# Mutating a nanobody against a streptococcal ABC transporter ATP-binding protein

The surface covered by the binder, on the ATP-binding protein of a Streptococcus ABC transporter, was largely helical, with a charged stretch beside a hydrophobic patch and an adjoining loop. The binder was a 115-residue nanobody.

Target sequence: MRETFFQGNIGLISQHPFLFNDTIRYNLTFGQPFQDHELLEVLDRVGLIDEFQDILNVEIHNNGENISGGQRVRLELARFLLREKDILLADEVTSALDEKNSRLVRDLIFSLPITVLEIAHHIDEEERYDQILELRKG

Starting nanobody: QVQLQESGGGLVQPGGSLRLSCAASGSISDLRTRGWYRQPPGKQREWVATILSKGLGFYADSVKGRFAISRDNAKNTVYLQMNDLKPEDTAVYYCNAYELFRKSWGQGTQVTVSS

Here is the predicted structure of the unmutated complex.
């Protein structure tokens, strides 16, 4: 996958988030000048703040092996929210998660007051979607 | 839609104290992060304090040790206790809240610190 993030008002999250072997702070900021209160606020909003002590200084190791898949996705969502984009592209973000984490992530995404385009092979809770487009072979 | 209303502003002498309140109403089913910002005369709005969903507070360096943020979830209200007020604290104070991801602002309350 290319490392280039989409520019402008559109952001992307995926089931395999890119993570540096660096602090959670760096993985949120990528070195951009965010204030700490902004980082802590967004981590609280995605429910990560209480899962770690001294969260901004926690180091991610071995491409995120020291955090769960649900934590990875919520961290990527926090990264997206921090930049206040208008449109979210969600590429199979729950497909590798267990039921508990899948529900948590879906509830967070469905609560977003923005346009979300989700790409999925399987859709749970179809009634929560505004539109569903089925792509066919052919 | 959440609605926020600040109160408690006023005129106070240097070294004095004020307590600001920010009451939330409307669609308030799960307000998480709450905060205070201020806009000094002729300047841009600046961050003052944040309180997280579980009560942990953070402060700008300029107010640390003098201001205390707290919340009463039963009343859907956030407070800013301001002690040892200085003329540079003069500003319109705004509260905010996140309704998960949507940021809402109050209308503001004037704080004037003058001898």
């Amino acid at each position: 996958m290319r490392e280039t993030f989409f520019q402008g008002n559109i952001g992307l999250i995926s089931q395999h988030p890119f993570l540096f072997n660096d602090t959670i702070r760096y993985n949120l900021t990528f070195g951009q000048p965010f204030q700490d209160h902004e980082l802590l606020e967004v981590l609280d909003r995605v429910g990560l703040i209480d899962e770690f002590q001294d969260i901004l200084n926690v180091e991610i190791h071995n491409n995120g092996e020291n955090i769960s898949g649900g934590q990875r996705v919520r961290l990527e969502l926090a990264r997206f929210l921090l930049r206040e984009k208008d449109i979210l592209l969600a590429d199979e973000v729950t497909s590798a998660l267990d039921e508990k984490n899948s529900r948590l992530v879906r509830d967070l995404i469905f609560s977003l007051p923005i346009t979300v385009l989700e790409i999925a092979h399987h859709i749970d809770e179809e009634e929560r979607y505004d539109q569903i487009l089925e792509l066919r072979k052919g | 839609q959440v609605q926020l209303q600040e109160s408690g502003g006023g005129l106070v002498q240097p070294g004095g104290s004020l307590r600001l309140s920010c009451a939330a109403s409307g669609s308030i089913s799960d307000l998480r992060t709450r905060g205070w910002y201020r806009q000094p005369p002729g300047k841009q709005r600046e961050w003052v304090a944040t309180i997280l969903s579980k009560g942990l507070g953070f402060y700008a360096d300029s107010v640390k040790g003098r201001f205390a943020i707290s919340r009463d979830n039963a009343k859907n209200t956030v407070y800013l206790q301001m002690n040892d007020l200085k003329p540079e604290d003069t500003a319109v104070y705004y509260c905010n809240a996140y309704e998960l991801f949507r940021k809402s602002w109050g209308q503001g309350t004037q704080v004037t610190v003058s001898s």

Residues are numbered sequentially along each chain, not by an antibody scheme. In the starting model, the binder's CDR1, CDR2 and framework residue Trp47 faced the target stretch from His37 to Asp50. CDR3 reached from target Arg45 across Leu81 and Leu108 to the loop at Leu112 and Pro113.

All structures and binding changes were computed by a predictive model, and none was measured. Each candidate was built on, and compared with, the working design, meaning the best one up to that point.

## CDR1 and CDR2 along the charged stretch

The first candidate combined T33G and F58L. Binder Thr33 had touched target Glu41 and hydrogen-bonded to Asp44, while binder Phe58 lay against target Leu40. Together, the mutations improved predicted binding, and both entered the working design. Gly33 made no steady contact, but Leu58 reached His37 as well as Leu40, and binder Leu52 and Tyr98 gained contact with Glu41. Leucine may have fitted this spot better than a flat ring, although the two mutations could not be credited separately.

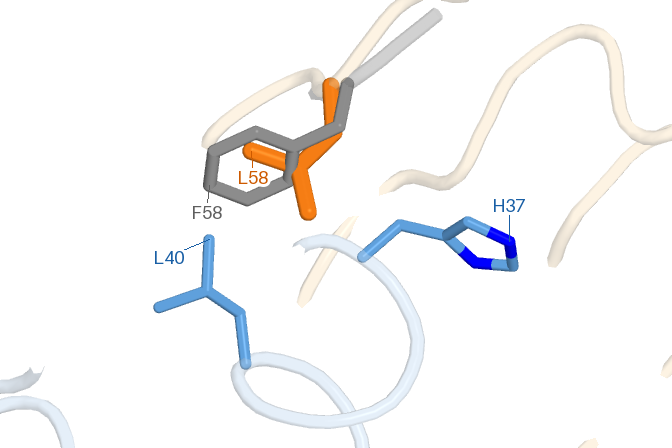
F58L beside target His37 and Leu40, with the old side chain in gray, the new one in orange and target residues in blue. Throughout, dashed lines are the polar contacts of just the one model drawn; some don't hold up in repeat predictions, and the text doesn't count them.

R32H replaced a binder arginine that rested against target Arg45 and hydrogen-bonded to its backbone. Predicted affinity roughly matched that of the working design, which was retained. Histidine kept the contact without the hydrogen bond, suggesting that this bond contributed little.

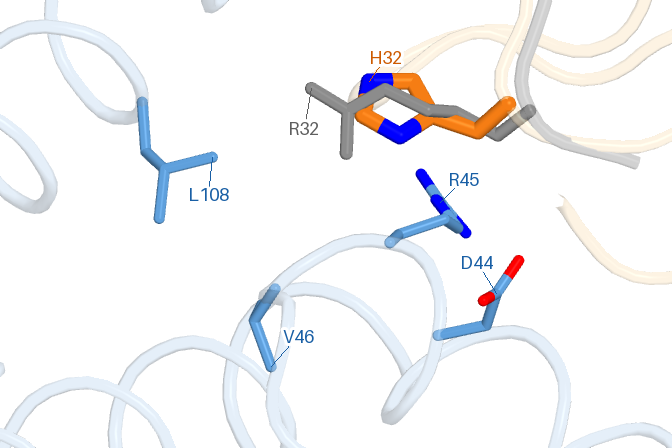
R32H with target Asp44, Arg45, Val46 and Leu108.

L52K and K54R were introduced together in CDR2, where Leu52 touched target Glu41 and Asp44 and Lys54 touched target Asp50. The variant showed far poorer predicted binding and was discarded. The model could not place it reliably, so no new contacts could be assigned. Lysine might seem suited to acidic neighbours, but position 52 may have needed a compact nonpolar group instead. A contribution from K54R could not be excluded.

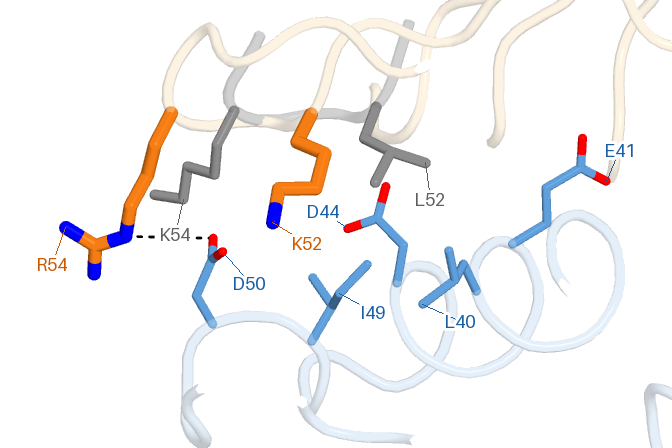
L52K and K54R with target Leu40, Glu41, Asp44, Ile49 and Asp50.

## CDR3, Arg45 and the hydrophobic patch

E99Q removed the charge from a binder residue whose contact with target Arg45 was a backbone hydrogen bond. Predicted affinity stayed about level, and the mutation was not kept. Gln99 had no persistent contact, and the model also lost the bond from binder Leu100 to Arg45 and the contact of binder Tyr98 with Glu41. The contacts did not explain why these losses cost so little.

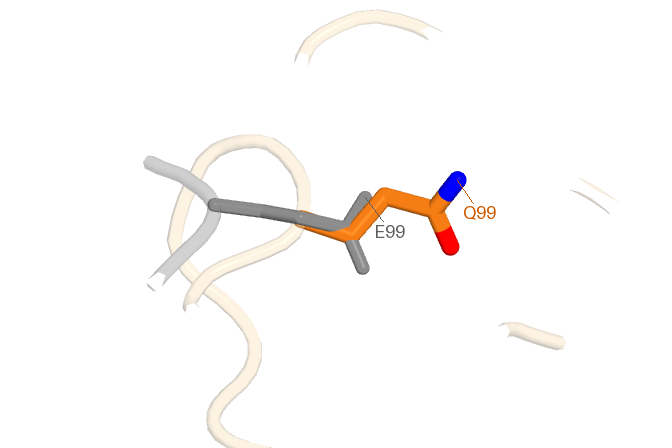
E99Q, with no target residue close enough to be drawn.

The next candidate paired R32W, at the binder arginine bonded to the backbone of target Arg45, with K103D, at a lysine lacking steady target contact. Its modelled binding was essentially unchanged, and neither mutation was retained. Trp32 lay against Arg45, while Asp103 only grazed it. An acid placed near this arginine apparently offered little without a close pairing.

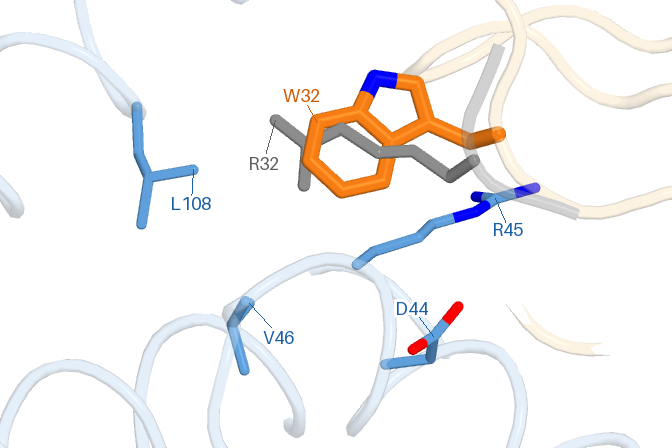
R32W with target Asp44, Arg45, Val46 and Leu108.

F101M changed the CDR3 phenylalanine that sat against target Leu81, Leu112 and Pro113. The mutation improved predicted binding and was carried forward. Met101 contacted Arg45, Val46, Leu81, Leu108, Ser111 and Leu112, and its backbone hydrogen-bonded to Ser111. Elsewhere, binder Arg32 bonded to the backbone of Asp44, Trp47 bonded to Glu41 and Leu52 reached Leu40, while the Tyr98 contact with Glu41 and the Leu100 bond to Arg45 disappeared. Flexible, unbranched methionine probably followed the contours of the hydrophobic patch better than a rigid ring.

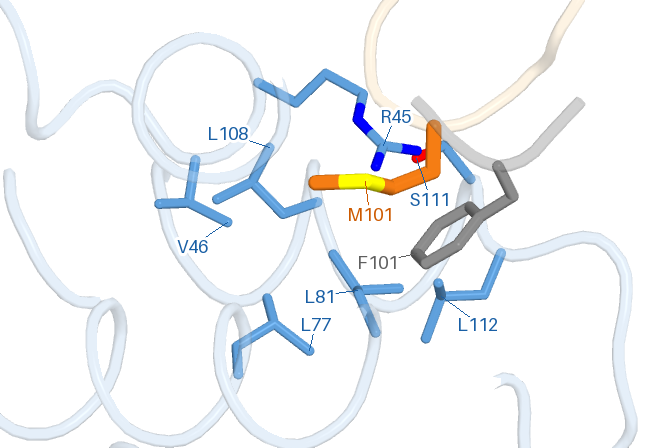
F101M among target Arg45, Val46, Leu77, Leu81, Leu108, Ser111 and Leu112.

R102Q altered the neighbouring binder residue, which touched target Ser111. Computed affinity was comparable to that of the working design, so arginine stayed. Gln102 only brushed Ser111, Leu112 and Pro113, consistent with a peripheral position where positive charge was dispensable.

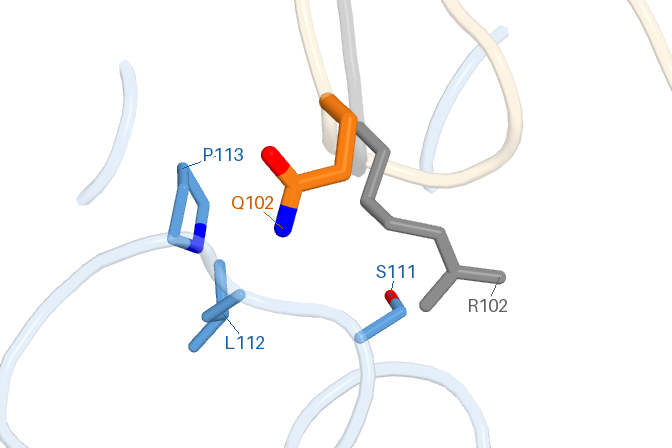
R102Q beside target Ser111, Leu112 and Pro113.

## Around target Glu41, Asp44 and Arg45

S53R was combined with R102Y. Binder Ser53 had hydrogen-bonded to target Asp44 through both backbone and side chain, and also to Asp50, while binder Arg102 touched Ser111. The variant showed poorer predicted binding and was dropped. In a shifted pose, Arg53 lay against Asp44 but kept only the backbone bond, and Tyr102 met Pro113. The binder contacts gained by Arg32, Trp47 and Leu52 with F101M were lost. Losing the small, well-placed hydroxyl was a plausible cause, though R102Y may have shared the blame.

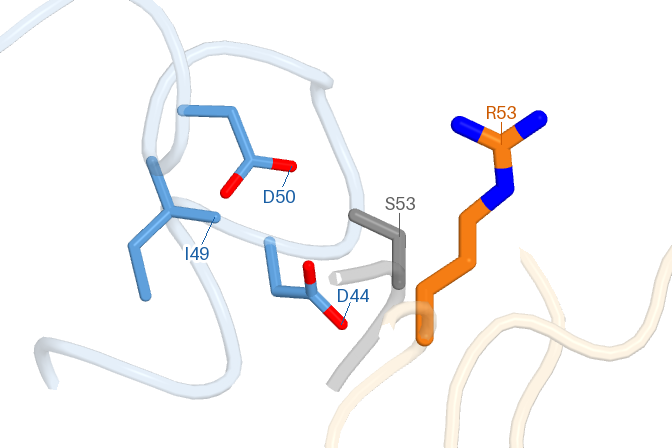
S53R with target Asp44, Ile49 and Asp50.

R32Y replaced the CDR1 arginine, which by then formed a salt bridge with target Asp44 and bonded to its backbone. Predicted affinity held roughly steady, and the working design stood. The pose shifted, Tyr32 settled against target Arg45, and binder Tyr98 lost a hydrogen bond to Arg45. A new salt bridge from binder Lys54 to Asp50 may have compensated, or position 32 may simply have mattered little.

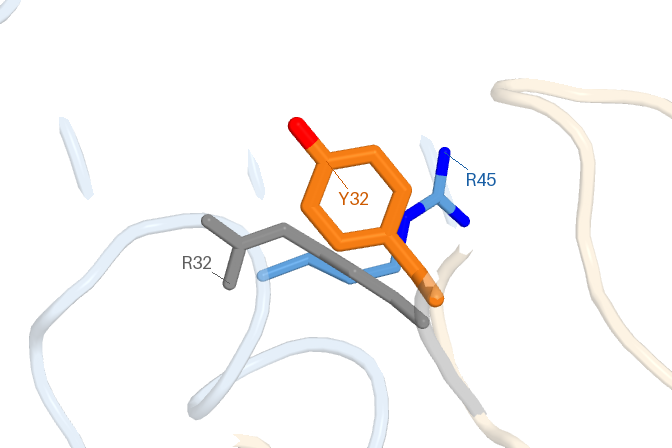
R32Y beside target Arg45, with the old binder laid onto the new pose.

Y98Q changed a CDR3 tyrosine that lay along target Arg45 and hydrogen-bonded to it. Predicted binding was impaired, and tyrosine was kept. The pose moved, and Gln98 touched and bonded to target Glu41 instead. Because the hydrogen bond to Arg45 had also vanished with R32Y at no evident cost, the more important loss was probably the aromatic ring, a good partner for arginine's flat, charged end.

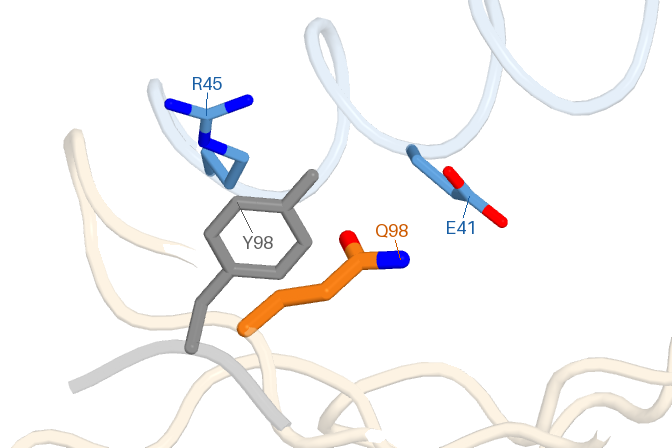
Y98Q with target Glu41 and Arg45, the old binder laid onto the new pose.

## The CDR2 face and neighbouring CDR1

R32W was next paired with L52H. Binder Arg32 had been bonded to target Asp44, and binder Leu52 had nestled among Leu40, Glu41, Asp44 and Ile49. The pair severely impaired predicted binding and was rejected. In a shifted pose, Trp32 touched Glu41, Val42 and Arg45. His52 hydrogen-bonded to Asp44 and Asp50 but left Leu40 and Glu41. Since Trp32 had been tolerated in an earlier candidate, histidine was the likelier cause, its polar bonds apparently a poor substitute for leucine's fit.

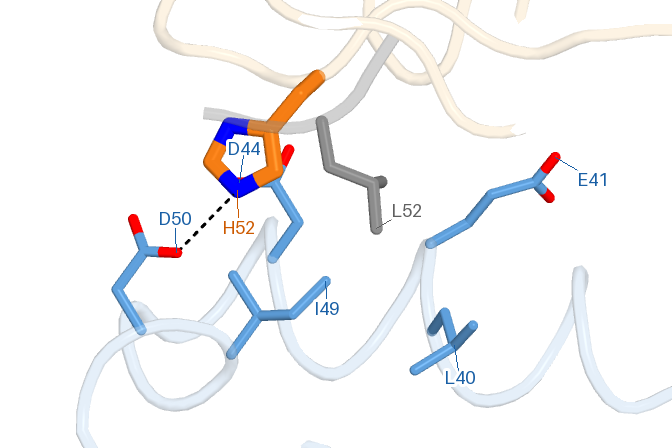
L52H among target Leu40, Glu41, Asp44, Ile49 and Asp50.

L52M changed that leucine alone, in its site between target Leu40, Glu41, Asp44 and Ile49. Predicted affinity decreased relative to the working design, and leucine remained. Met52 kept the other contacts but not Glu41, and the hydrogen bonds from binder Trp47 to Glu41 and Tyr98 to Arg45 were lost. Hydrophobicity was apparently insufficient here without leucine's branched shape.

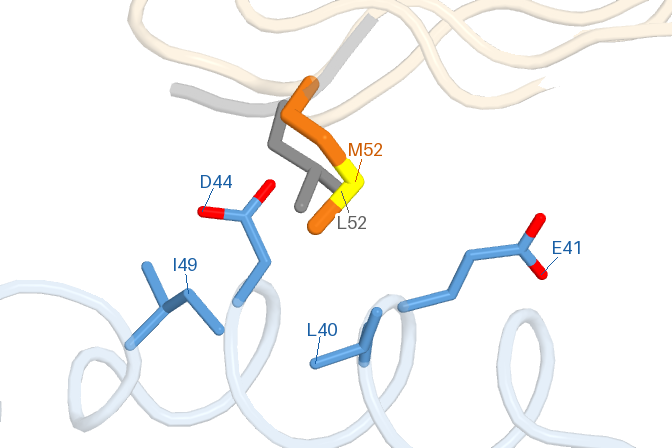
L52M with target Leu40, Glu41, Asp44 and Ile49.

L58N put an amide in place of the binder leucine covering target His37 and Leu40. This variant showed weaker modelled binding and was set aside. Asn58 made only glancing contact with either residue, and binder Trp47 lost its bond to Glu41. A shorter, polar side chain probably covered this partly nonpolar spot less well.

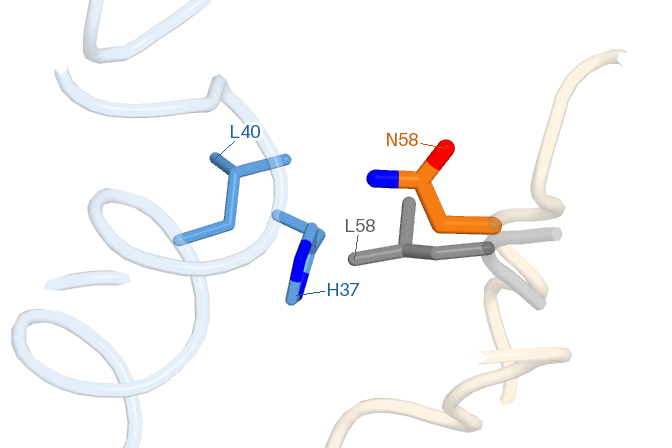
L58N beside target His37 and Leu40.

G33T returned the starting residue to CDR1, where glycine only skimmed target Asp44. Predicted affinity rose, and the mutation joined the working design. Thr33 rested against Asp44 and Arg45. The pose shifted, so that binder Leu100 touched Arg45 and Leu81 and regained its backbone bond to Arg45, while the contacts that Arg32, Trp47 and Leu52 had gained with F101M were lost. Threonine probably filled space that glycine left empty. The result also pointed to F58L as the source of the first candidate's gain, although F101M had since changed the context.

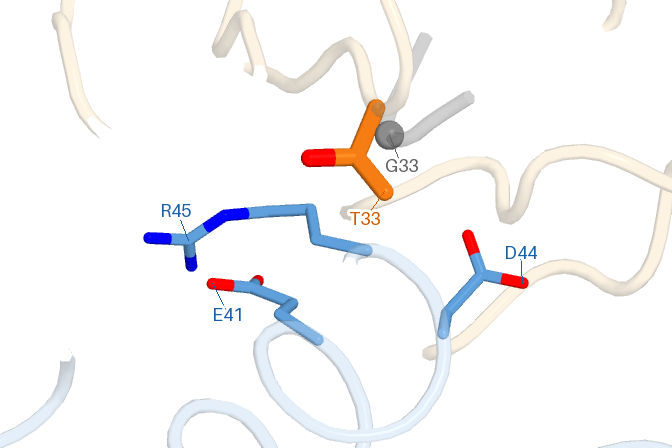
G33T with target Glu41, Asp44 and Arg45.

T50N replaced a CDR2 threonine that touched and hydrogen-bonded to target Glu41. Predicted binding was greatly impaired, and the candidate was discarded. Asn50 scarcely reached His37 or Glu41, binder Thr33 moved from Asp44 and Arg45 to Glu41, and Leu100 no longer lay against Arg45. Although asparagine can also donate hydrogen bonds, the site seemed to need the particular reach and shape of threonine.

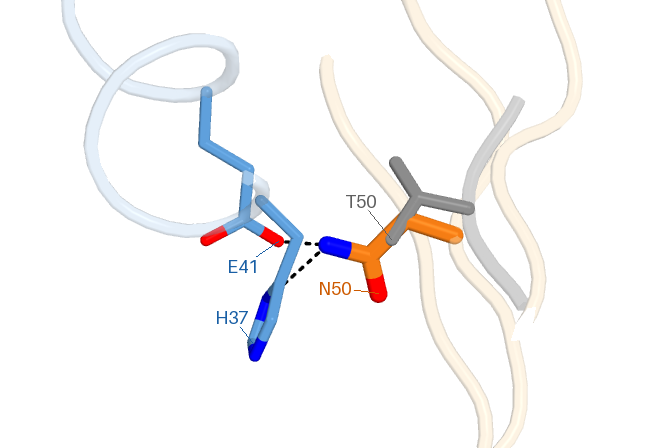
T50N beside target His37 and Glu41.

K54N removed the binder lysine that formed a salt bridge with target Asp50. The mutation had little effect on predicted binding and was not adopted. Asn54 touched target Ile49, binder Thr33 gained a hydrogen bond to Asp44, and Leu100 lost its backbone bond to Arg45. The salt bridge appeared dispensable, perhaps because an exposed ion pair gains little in competition with water.

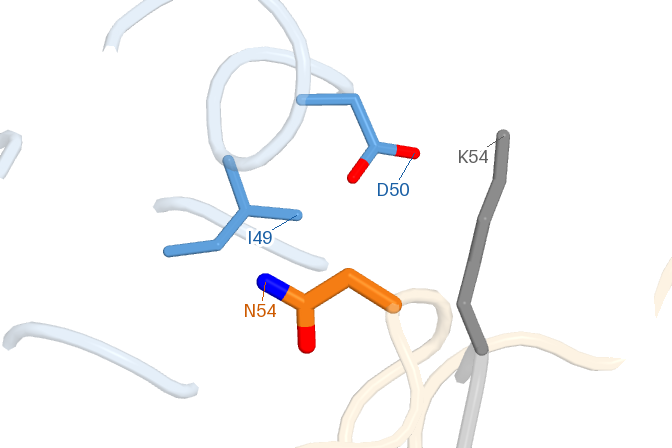
K54N with target Ile49 and Asp50.

S53D was combined with R102K. Binder Ser53 had bonded to target Asp44 through its backbone and hydroxyl, and binder Arg102 had touched Pro113. Computed affinity decreased, and neither mutation was kept. Asp53 retained only the backbone bond, and Lys102 had no steady contact. Aspartate probably suffered from both the missing hydroxyl and repulsion by Asp44. Position 102 had tolerated glutamine, which made S53D the likelier cause without isolating it.

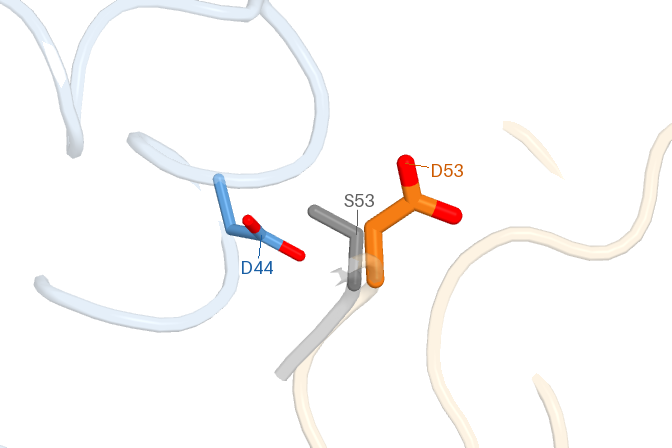
S53D beside target Asp44.

L58I exchanged the binder leucine over target His37 and Leu40 for its isomer. The variant showed poorer predicted binding, and leucine was retained. Ile58 touched the same residues, while binder Thr33 lost contact with Arg45. The contacts did not clearly explain the decline, though branching closer to the backbone may have altered the fit.

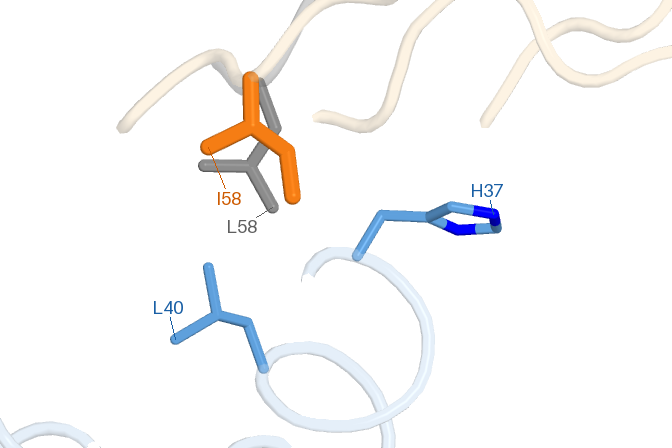
L58I beside target His37 and Leu40.

## The resulting interface

The best design overall was the one produced by G33T. With Thr33 restored, it differed from the start only by F58L and F101M. Its predicted binding was far better than that of the starting nanobody, and its interface was modelled with confidence.

Final nanobody: QVQLQESGGGLVQPGGSLRLSCAASGSISDLRTRGWYRQPPGKQREWVATILSKGLGLYADSVKGRFAISRDNAKNTVYLQMNDLKPEDTAVYYCNAYELMRKSWGQGTQVTVSS

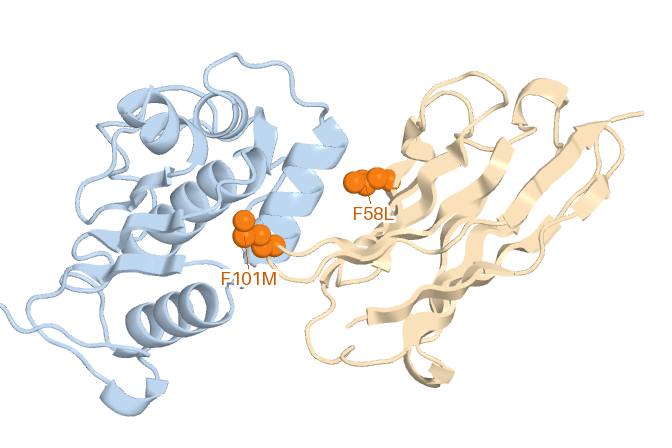
The whole final complex, with the target in pale blue, the binder in pale orange and side chains that differ from the start as orange spheres.

On the target's hydrophobic patch, the predictions favored flexible methionine over phenylalanine at binder position 101. In the final pose, Met101 lay against target Leu81, Glu84, Leu112, Pro113 and Ile114, while binder Leu100, which was never varied, covered Arg45, Val46, Leu81, Leu108 and Leu112. Target Arg45 was better served by an aromatic ring than an amide at binder position 98.

Along the charged stretch, the predictions favored small hydroxyl-bearing residues and closely fitting leucines. Binder Thr50 bonded to target Glu41, Ser53 bonded to Asp44, and Thr33 filled the space by Asp44 and Arg45. Leucine was preferred at position 52, against Glu41 and Asp44, and at position 58, over His37 and Leu40. Binder positions 32, 54, 99 and 102 tolerated loss of their charge with little predicted effect.

The predictions argued against asparagine at position 50, glycine at 33, and even conservative replacements of the leucines at 52 and 58. Candidates with polar or charged residues at 52, or charged residues at 53, also fared worse, though each carried a second mutation. Overall, the models favored precise shape and well-placed hydroxyls over added charge, even on this acidic stretch of the target.